The target is an HxlR family DNA-binding transcriptional regulator from Chitinophaga, possibly a single domain of it.

Target sequence: MQTYERKTPEDLDCGVTVFMKVLGAKWKPCIVDLINRGYKRPSEIHKQLIAATPRVVDMQLKELESYGIVCKKVHKGFPLHVDYSLTDMGKSLLPVIVSMDQWGAAYSGKVKKVSSGRQAASCMVSTTE

Starting nanobody, numbered sequentially along the chain: DVQLVESGGGLVQAGGSLRVSCAASGRTDNTITMGWFRQAPGKEREFVAAIILILGSTYYADSVKGRFTISRDSAKNTVYLQMNSLKPEDTAVYYCAASKTLFLKGLRRPGGYDYWGQGTQVTVSS

In silico complex, binder last:
């Protein structure tokens, strides 16, 4: 017996669909990387992600917070500032992101031949001398 | 801050084996990659091997593939480089390095690593 499969936009019973909803935006893996590396403040993250507008980065930070991947701590001193850190749920994404990057590195030559675009260097380790 | 201390270097005859160790201390909980580099006199520091700590994946320079094995003991925060079938051209100071970056770009370059040990001398006599 076959039912018609046209549905509303997302099937949240599918783990891959859930994962893509949480982490499937362009800068989210880079934001998680930067927070893991110790960049806690939005301004620090913005400086590292040169190709992304601050508004897009802040939107993706808020999404990560809403899904419980990062938590925000407001420091009430002078000046007032906000620090982000990874939650335990957020830390559980680290092996997944590393695996995604490992796959991408292995097939990057093939992908580059199809595409002229590439990710901004701000997500990547320094290549200085 | 991560501190790295290498040990186990020494003199060994060609064809022999040697194991070097790197003990990590400090804030190691978010360290993603540890690796080994080496520097022979008059040469630039070159990649030898790396291990992705959270996945266990390993990477080797072509010149050491099949002869060297990188491994870890997570209970001791220690990474090892087992070097077999040693050749005189393996003579170098061996450096341990660590990175907190999630991405493999720069894995094979010194610039991809944030923390370095002082080095341990490995000498292979002919």

Every structure and binding outcome described here is a computational prediction, not a measurement.

## Mutant 1

The binder's leucine 104, in CDR3, is changed to tyrosine. The leucine packs against target Gln102, and its backbone hydrogen-bonds to target Asp101. The calculation strongly disfavors this mutant and finds no reliable binding pose. The long, rigid ring may not fit against the target helix where leucine does.

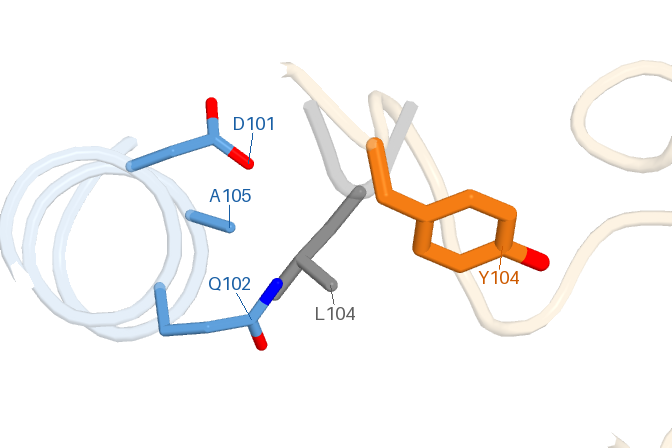
Leucine 104 to tyrosine near target Asp101, Gln102 and Ala105, with the old side chain gray, the new one orange and target residues blue. In every panel, a dashed line is a polar contact in that particular model; only those that persist from model to model count as bonds in the text.

## Mutant 2

In CDR2, isoleucine 54 is changed to glutamate. The isoleucine rests on a nonpolar helical patch formed by target Leu94, Pro95 and Val98. Predicted binding is greatly reduced, and the binder cannot be placed with confidence. Burying a carboxylate on a surface that offers it no polar partner is probably costly.

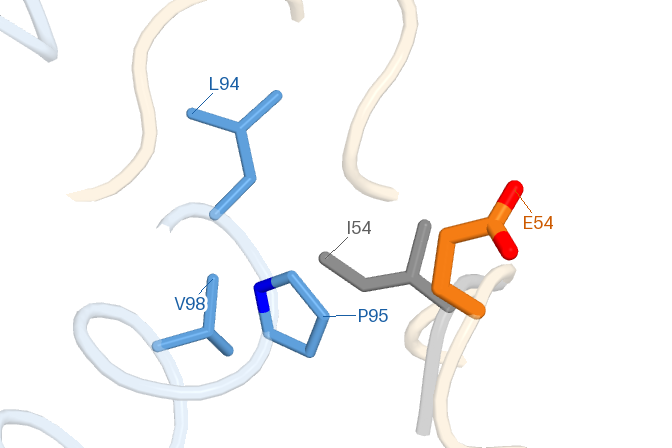
Isoleucine 54 to glutamate, overlaid on the earlier pose, with target Leu94, Pro95 and Val98.

## Mutant 3

Tyrosine 59, a CDR2 residue that hydrogen-bonds to target Gln102, is changed to arginine. The mutant ranks better and becomes the working design. Arginine keeps the hydrogen bond, while binder Lys100 and Thr101 now pack against target Arg37. The gain may come from this small adjustment of CDR3.

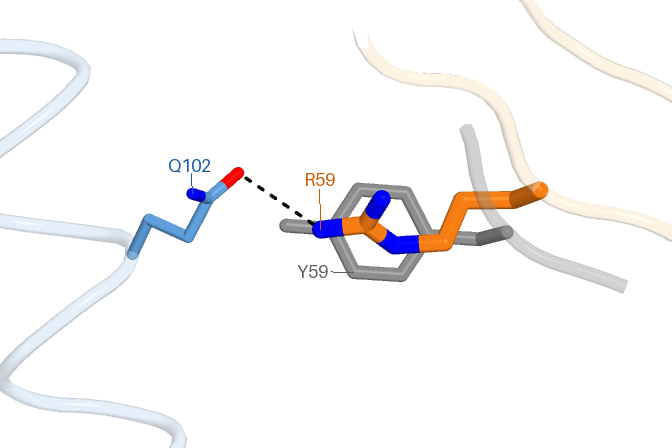
Tyrosine 59 to arginine beside target Gln102.

## Mutant 4

Isoleucine 54 to valine is combined with serine 99 to arginine in CDR3. Ile54 covers target Leu94, Pro95 and Val98, whereas Ser99 has no persistent target contact. The pair is predicted to stabilize the complex, and both mutations enter the working design.

Val54 retains target Pro95 and Val98 but no longer reaches Leu94, and Arg99 makes no lasting contact. Binder Thr101 also leaves target Arg37, and binder Leu102 leaves target Val32. These contacts do not explain the gain, and neither mutation can be credited alone.

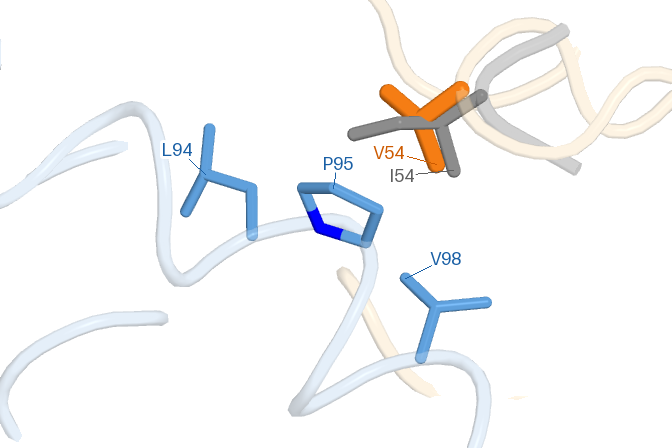
Isoleucine 54 to valine against target Leu94, Pro95 and Val98.

## Mutant 5

Two CDR3 mutations are paired, leucine 104 to tyrosine and glycine 112 to tryptophan. Leu104 contacts target Asp101 and Gln102, while Gly112 has no regular partner on the target. The mutant ranks far worse and yields no dependable pose. Tyr104 had this effect by itself in mutant 1, so little can be inferred about the tryptophan.

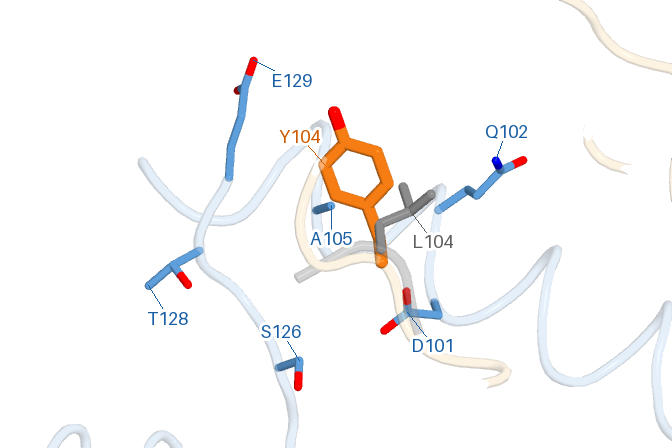
Leucine 104 to tyrosine with nearby target residues, including Asp101, Gln102 and Ala105.

## Mutant 6

Arginine 59, which in the working design only grazes target Gln102, is changed back to tyrosine. Predicted binding is essentially unchanged, and Arg59 stays. Tyrosine restores the hydrogen bond to target Gln102, and binder Leu55 picks up target Ser99. The earlier advantage of arginine thus appears to depend on the surrounding sequence.

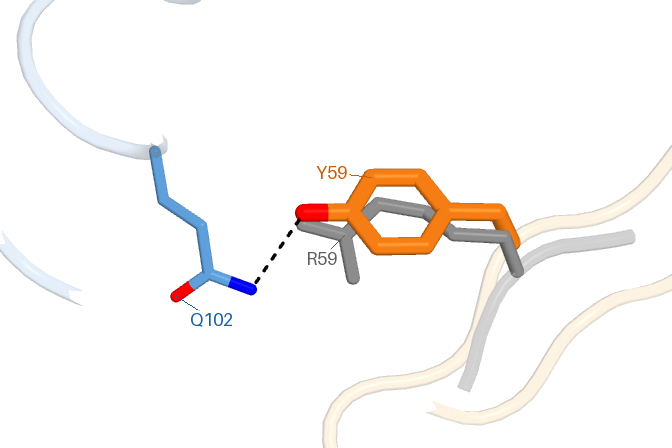
Arginine 59 to tyrosine beside target Gln102.

## Mutant 7

Phenylalanine 103 is changed to asparagine. Its ring, in CDR3, lies against target Asp33, Ile97 and Asp101. The mutation is predicted to destabilize the complex severely, leaving no well-defined pose. A small polar amide probably cannot replace the broad nonpolar surface that bridges these helical residues.

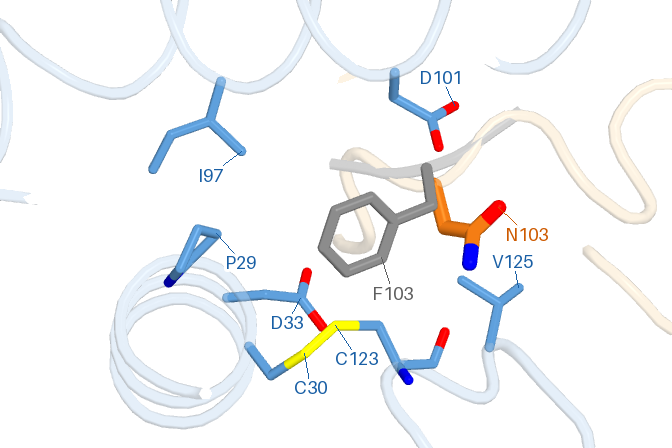
Phenylalanine 103 to asparagine, overlaid on the earlier pose, with target residues including Asp33, Ile97 and Asp101.

## Mutant 8

The binder's arginine 99, which has no sustained target contact, is changed to lysine. This mutant is disfavored by the calculation. Lysine makes no sustained contact either, but binder Thr101 trades its hydrogen bond to target Asp33 for packing on target Arg37. Since both side chains are positive, Arg99 may contribute through the shape of CDR3 rather than through charge alone.

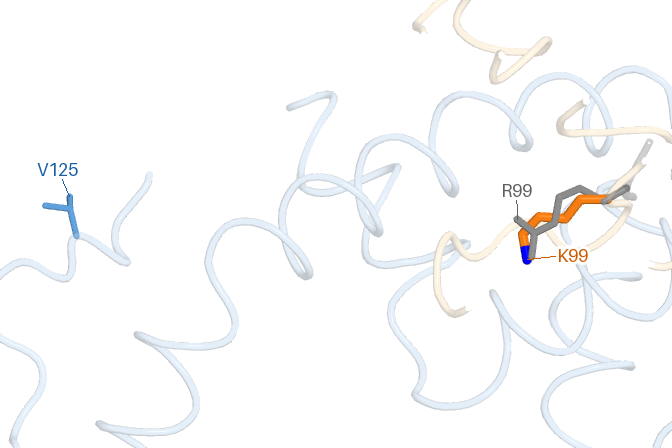
Arginine 99 to lysine, shown with target Val125.

## Mutant 9

Leucine 102 to phenylalanine and phenylalanine 103 to leucine exchange two neighboring binder side chains. Leu102 packs on target Asp33, Leu94, Ile97 and Val98, and its backbone hydrogen-bonds to Asp33. Phe103 lies on target Asp33, Ile97 and Asp101. The exchange ranks far worse, with no credible pose. Overall hydrophobicity is preserved, so shape probably matters at one or both positions.

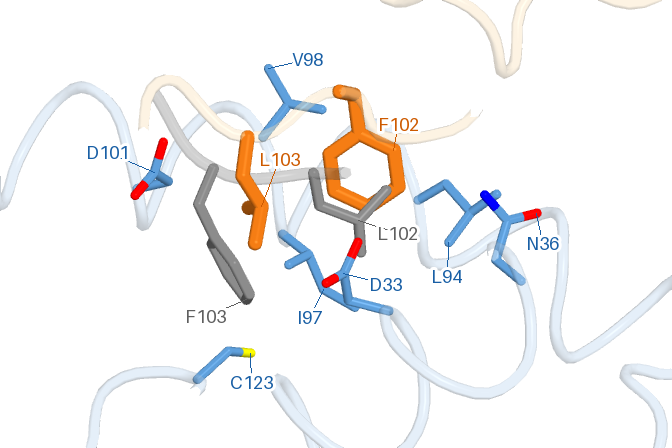
Leucine 102 to phenylalanine and phenylalanine 103 to leucine, with target residues including Asp33, Leu94, Ile97, Val98 and Asp101.

## Mutant 10

Arginine 99 to valine accompanies phenylalanine 103 to arginine. Arg99 does not consistently touch the target, while Phe103 covers target Asp33, Ile97 and Asp101. Predicted binding falls sharply, and the binder's placement becomes uncertain. The nearby aspartates might seem to suit Arg103, but any attraction apparently fails to offset losing the ring, losing Arg99, or both.

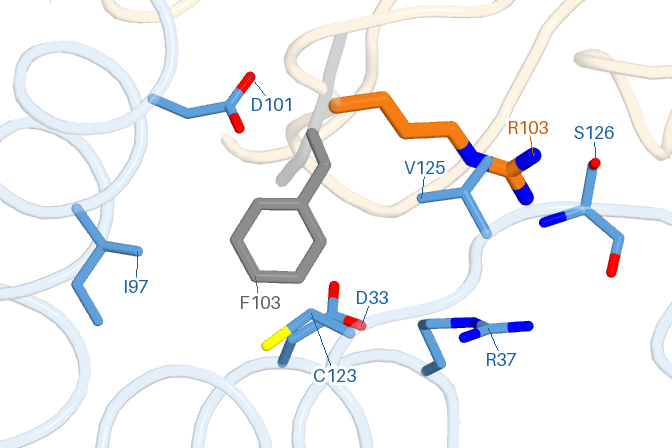
Phenylalanine 103 to arginine, overlaid on the earlier pose, with target residues including Asp33, Ile97 and Asp101.

## Mutant 11

Valine 54 to isoleucine is paired with lysine 105 to phenylalanine in CDR3. Val54 sits on target Pro95 and Val98, and Lys105 has no stable target contact. The mutant ranks worse.

Ile54 regains target Leu94, Phe105 reaches Met124 and Thr127 near the target's C terminus, and binder Thr101 packs on target Arg37. However, binder Asn30 loses its backbone hydrogen bond to target Asn36. The added packing may come at the expense of fit elsewhere, though the two mutations cannot be separated.

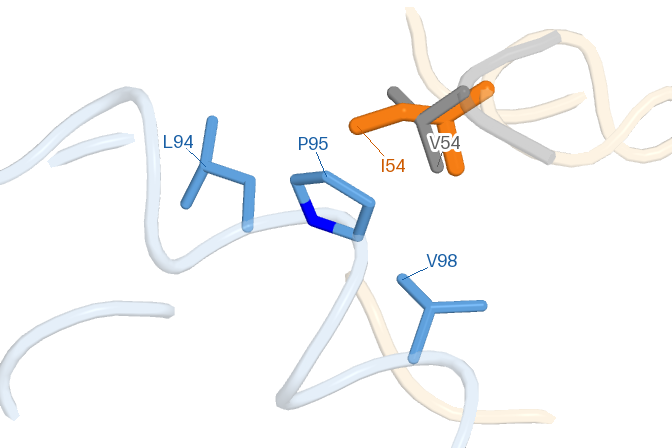
Valine 54 to isoleucine against target Leu94, Pro95 and Val98.

## Mutant 12

Isoleucine 32 to tyrosine, in CDR1, is combined with leucine 102 to lysine. Ile32 lightly brushes target Asn36, Leu94 and Val98, while Leu102 nestles among target Asp33, Leu94, Ile97 and Val98. The calculation heavily disfavors the pair and settles on no trustworthy pose. Lysine would bring a charge into a largely nonpolar site, and tyrosine could also crowd it.

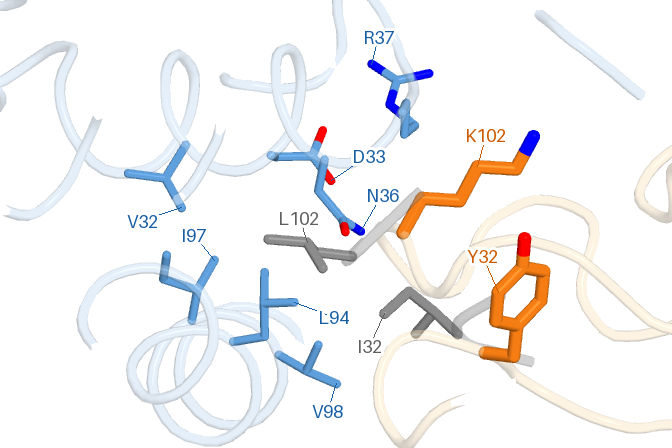
Leucine 102 to lysine and isoleucine 32 to tyrosine, with target residues including Asp33, Asn36, Leu94, Ile97 and Val98.

## Mutant 13

Arginine 59 to glutamine is combined with lysine 100 to leucine in CDR3. Arg59 has only marginal contact with target Gln102. Lys100 packs on target Arg37, and its backbone hydrogen-bonds to target Asn36. Predicted binding is improved, and this mutant becomes the working design.

Gln59 has no lasting target contact, while Leu100 keeps the interactions of the lysine. Leucine may preserve the packing while removing a positive charge beside target Arg37, although neither mutation is tested alone.

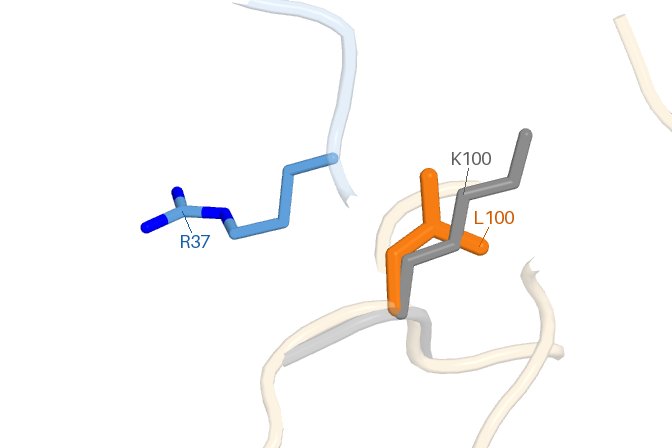
Lysine 100 to leucine beside target Arg37.

## Mutant 14

Asparagine 30 to leucine, in CDR1, is paired with phenylalanine 103 to asparagine. Asn30 packs against target Asn36 and hydrogen-bonds to it through both backbone and side chain. Phe103 rests on target Asp33, Ile97 and Asp101. The combination is predicted to destabilize the complex greatly, and no reliable pose emerges. Leucine cannot form a side-chain hydrogen bond, but Asn103 alone was similarly damaging in mutant 7, so the cost at position 30 is unknown.

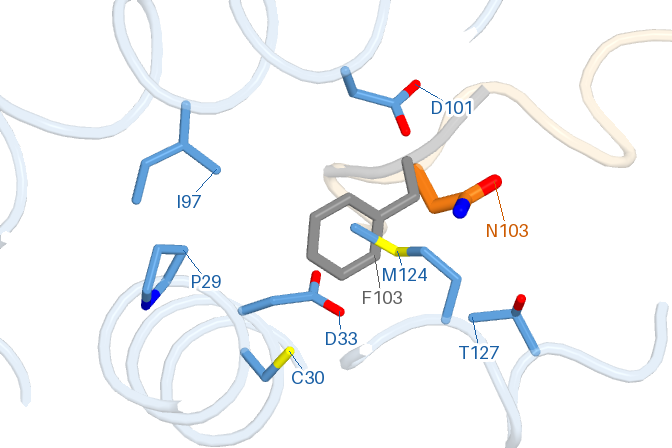
Phenylalanine 103 to asparagine, with target residues including Asp33, Ile97 and Asp101.

## Mutant 15

The mutations are leucine 102 to tyrosine and phenylalanine 103 to tyrosine. Both original residues touch target Asp33 and Ile97, with Leu102 also reaching Leu94 and Val98, and Phe103 reaching Asp101. The mutant ranks far worse.

Tyr102 keeps the backbone hydrogen bond to target Asp33 but exchanges target Leu94 for Asp101. Tyr103 leaves target Asp33 and Ile97 and packs on Asp101 and Val125. The larger ring at 102 may displace its neighbor, or the added hydroxyls may be poorly accommodated.

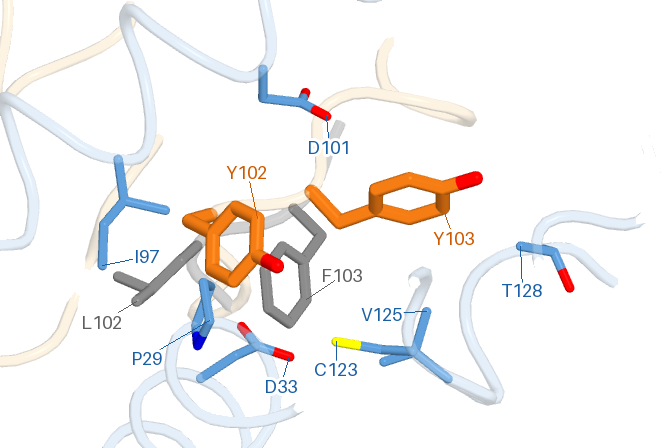
Leucine 102 to tyrosine and phenylalanine 103 to tyrosine, with target residues including Asp33, Ile97, Asp101 and Val125.

## Mutant 16

The binder's threonine 101, which hydrogen-bonds to target Asp33, is changed to glycine. The mutant ranks about level with the working design, which keeps Thr101. Glycine only skims target Asp33 and Arg37, while binder Ile32 gains packing on target Leu94. The hydrogen bond seems dispensable, or the new packing compensates for it.

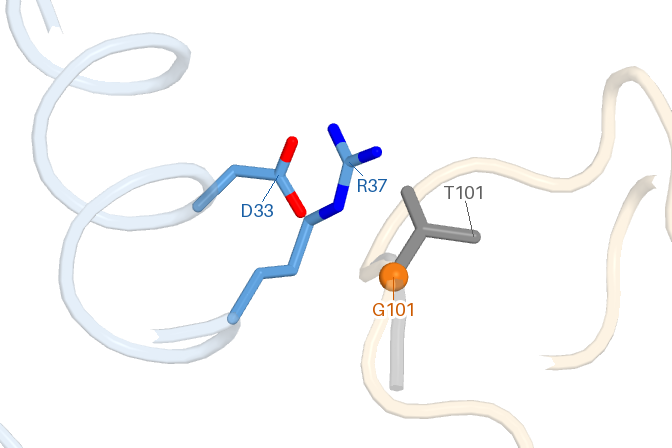
Threonine 101 to glycine near target Asp33 and Arg37.

## Mutant 17

Threonine 101 to glutamine is combined with phenylalanine 103 to isoleucine. Thr101 hydrogen-bonds to target Asp33, and Phe103 packs on target Asp33, Ile97 and Asp101. Predicted binding is reduced.

Gln101 gives up the hydrogen bond and leans on target Arg37. Ile103 keeps target Asp101 and adds Met124 but loses Asp33 and Ile97, while binder Leu104 gains target Val98. Because position 101 tolerates glycine, losing the ring is the likelier cause, though this is not isolated.

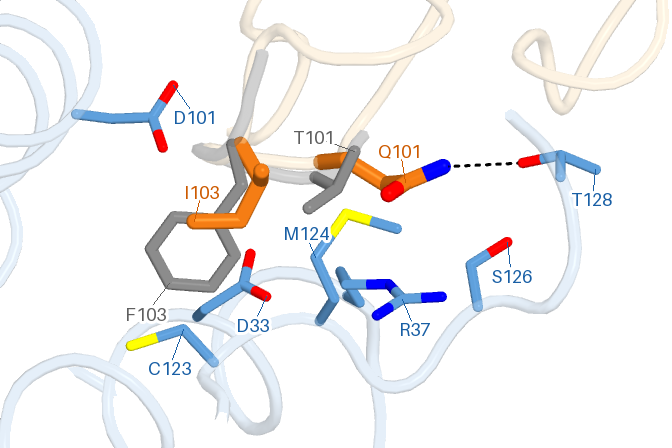
Phenylalanine 103 to isoleucine and threonine 101 to glutamine, with target residues including Asp33, Arg37, Asp101 and Met124.

## The resulting design

Mutant 13 is the best design overall, ranking far better than the starting nanobody with a confidently predicted interface. It carries isoleucine 54 to valine, tyrosine 59 to glutamine, serine 99 to arginine and lysine 100 to leucine.

Final sequence: DVQLVESGGGLVQAGGSLRVSCAASGRTDNTITMGWFRQAPGKEREFVAAIILVLGSTQYADSVKGRFTISRDSAKNTVYLQMNSLKPEDTAVYYCAARLTLFLKGLRRPGGYDYWGQGTQVTVSS

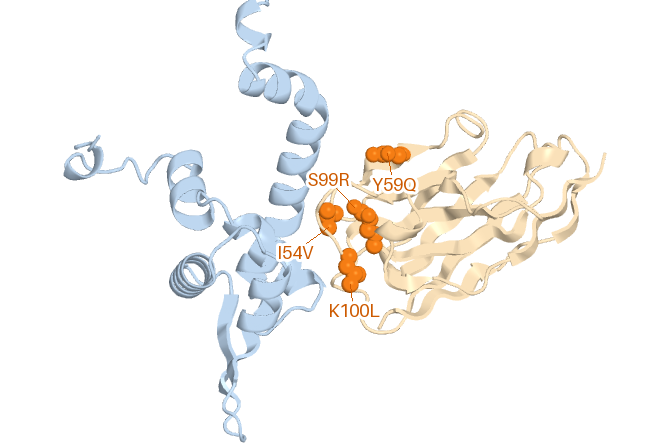
The final complex, with the target pale blue, the binder pale orange and side chains that differ from the start as orange spheres.

The predictions favor a closely fitted nonpolar core in CDR3. Binder Leu102 sits on target Leu94, Ile97 and Val98, and binder Phe103 spans target Asp33, Ile97 and Asp101. Every mutant altering either ranks lower, although Leu102 is never changed alone. Backbone hydrogen bonds from binder Leu100, Leu102 and Leu104 hold the loop against target Asn36, Asp33 and Asp101, respectively.

Around this core, the calculations favor aliphatic side chains at binder positions 54 and 55 over target Pro95 and Val98, and retain binder Asn30 as a polar partner for target Asn36. Uncharged leucine at binder position 100 appears to suit target Arg37, and arginine is preferred to lysine at position 99, probably for indirect reasons. Binder positions 59 and 101 are more permissive.

The predictions argue against placing charge on the target's nonpolar patch, tyrosine at binder position 104, and substitutions at 102 and 103, even hydrophobic ones. Extra contacts with the target's C-terminal residues appear only in lower-ranking mutants, so preserving the fit on the helices is the better-supported course.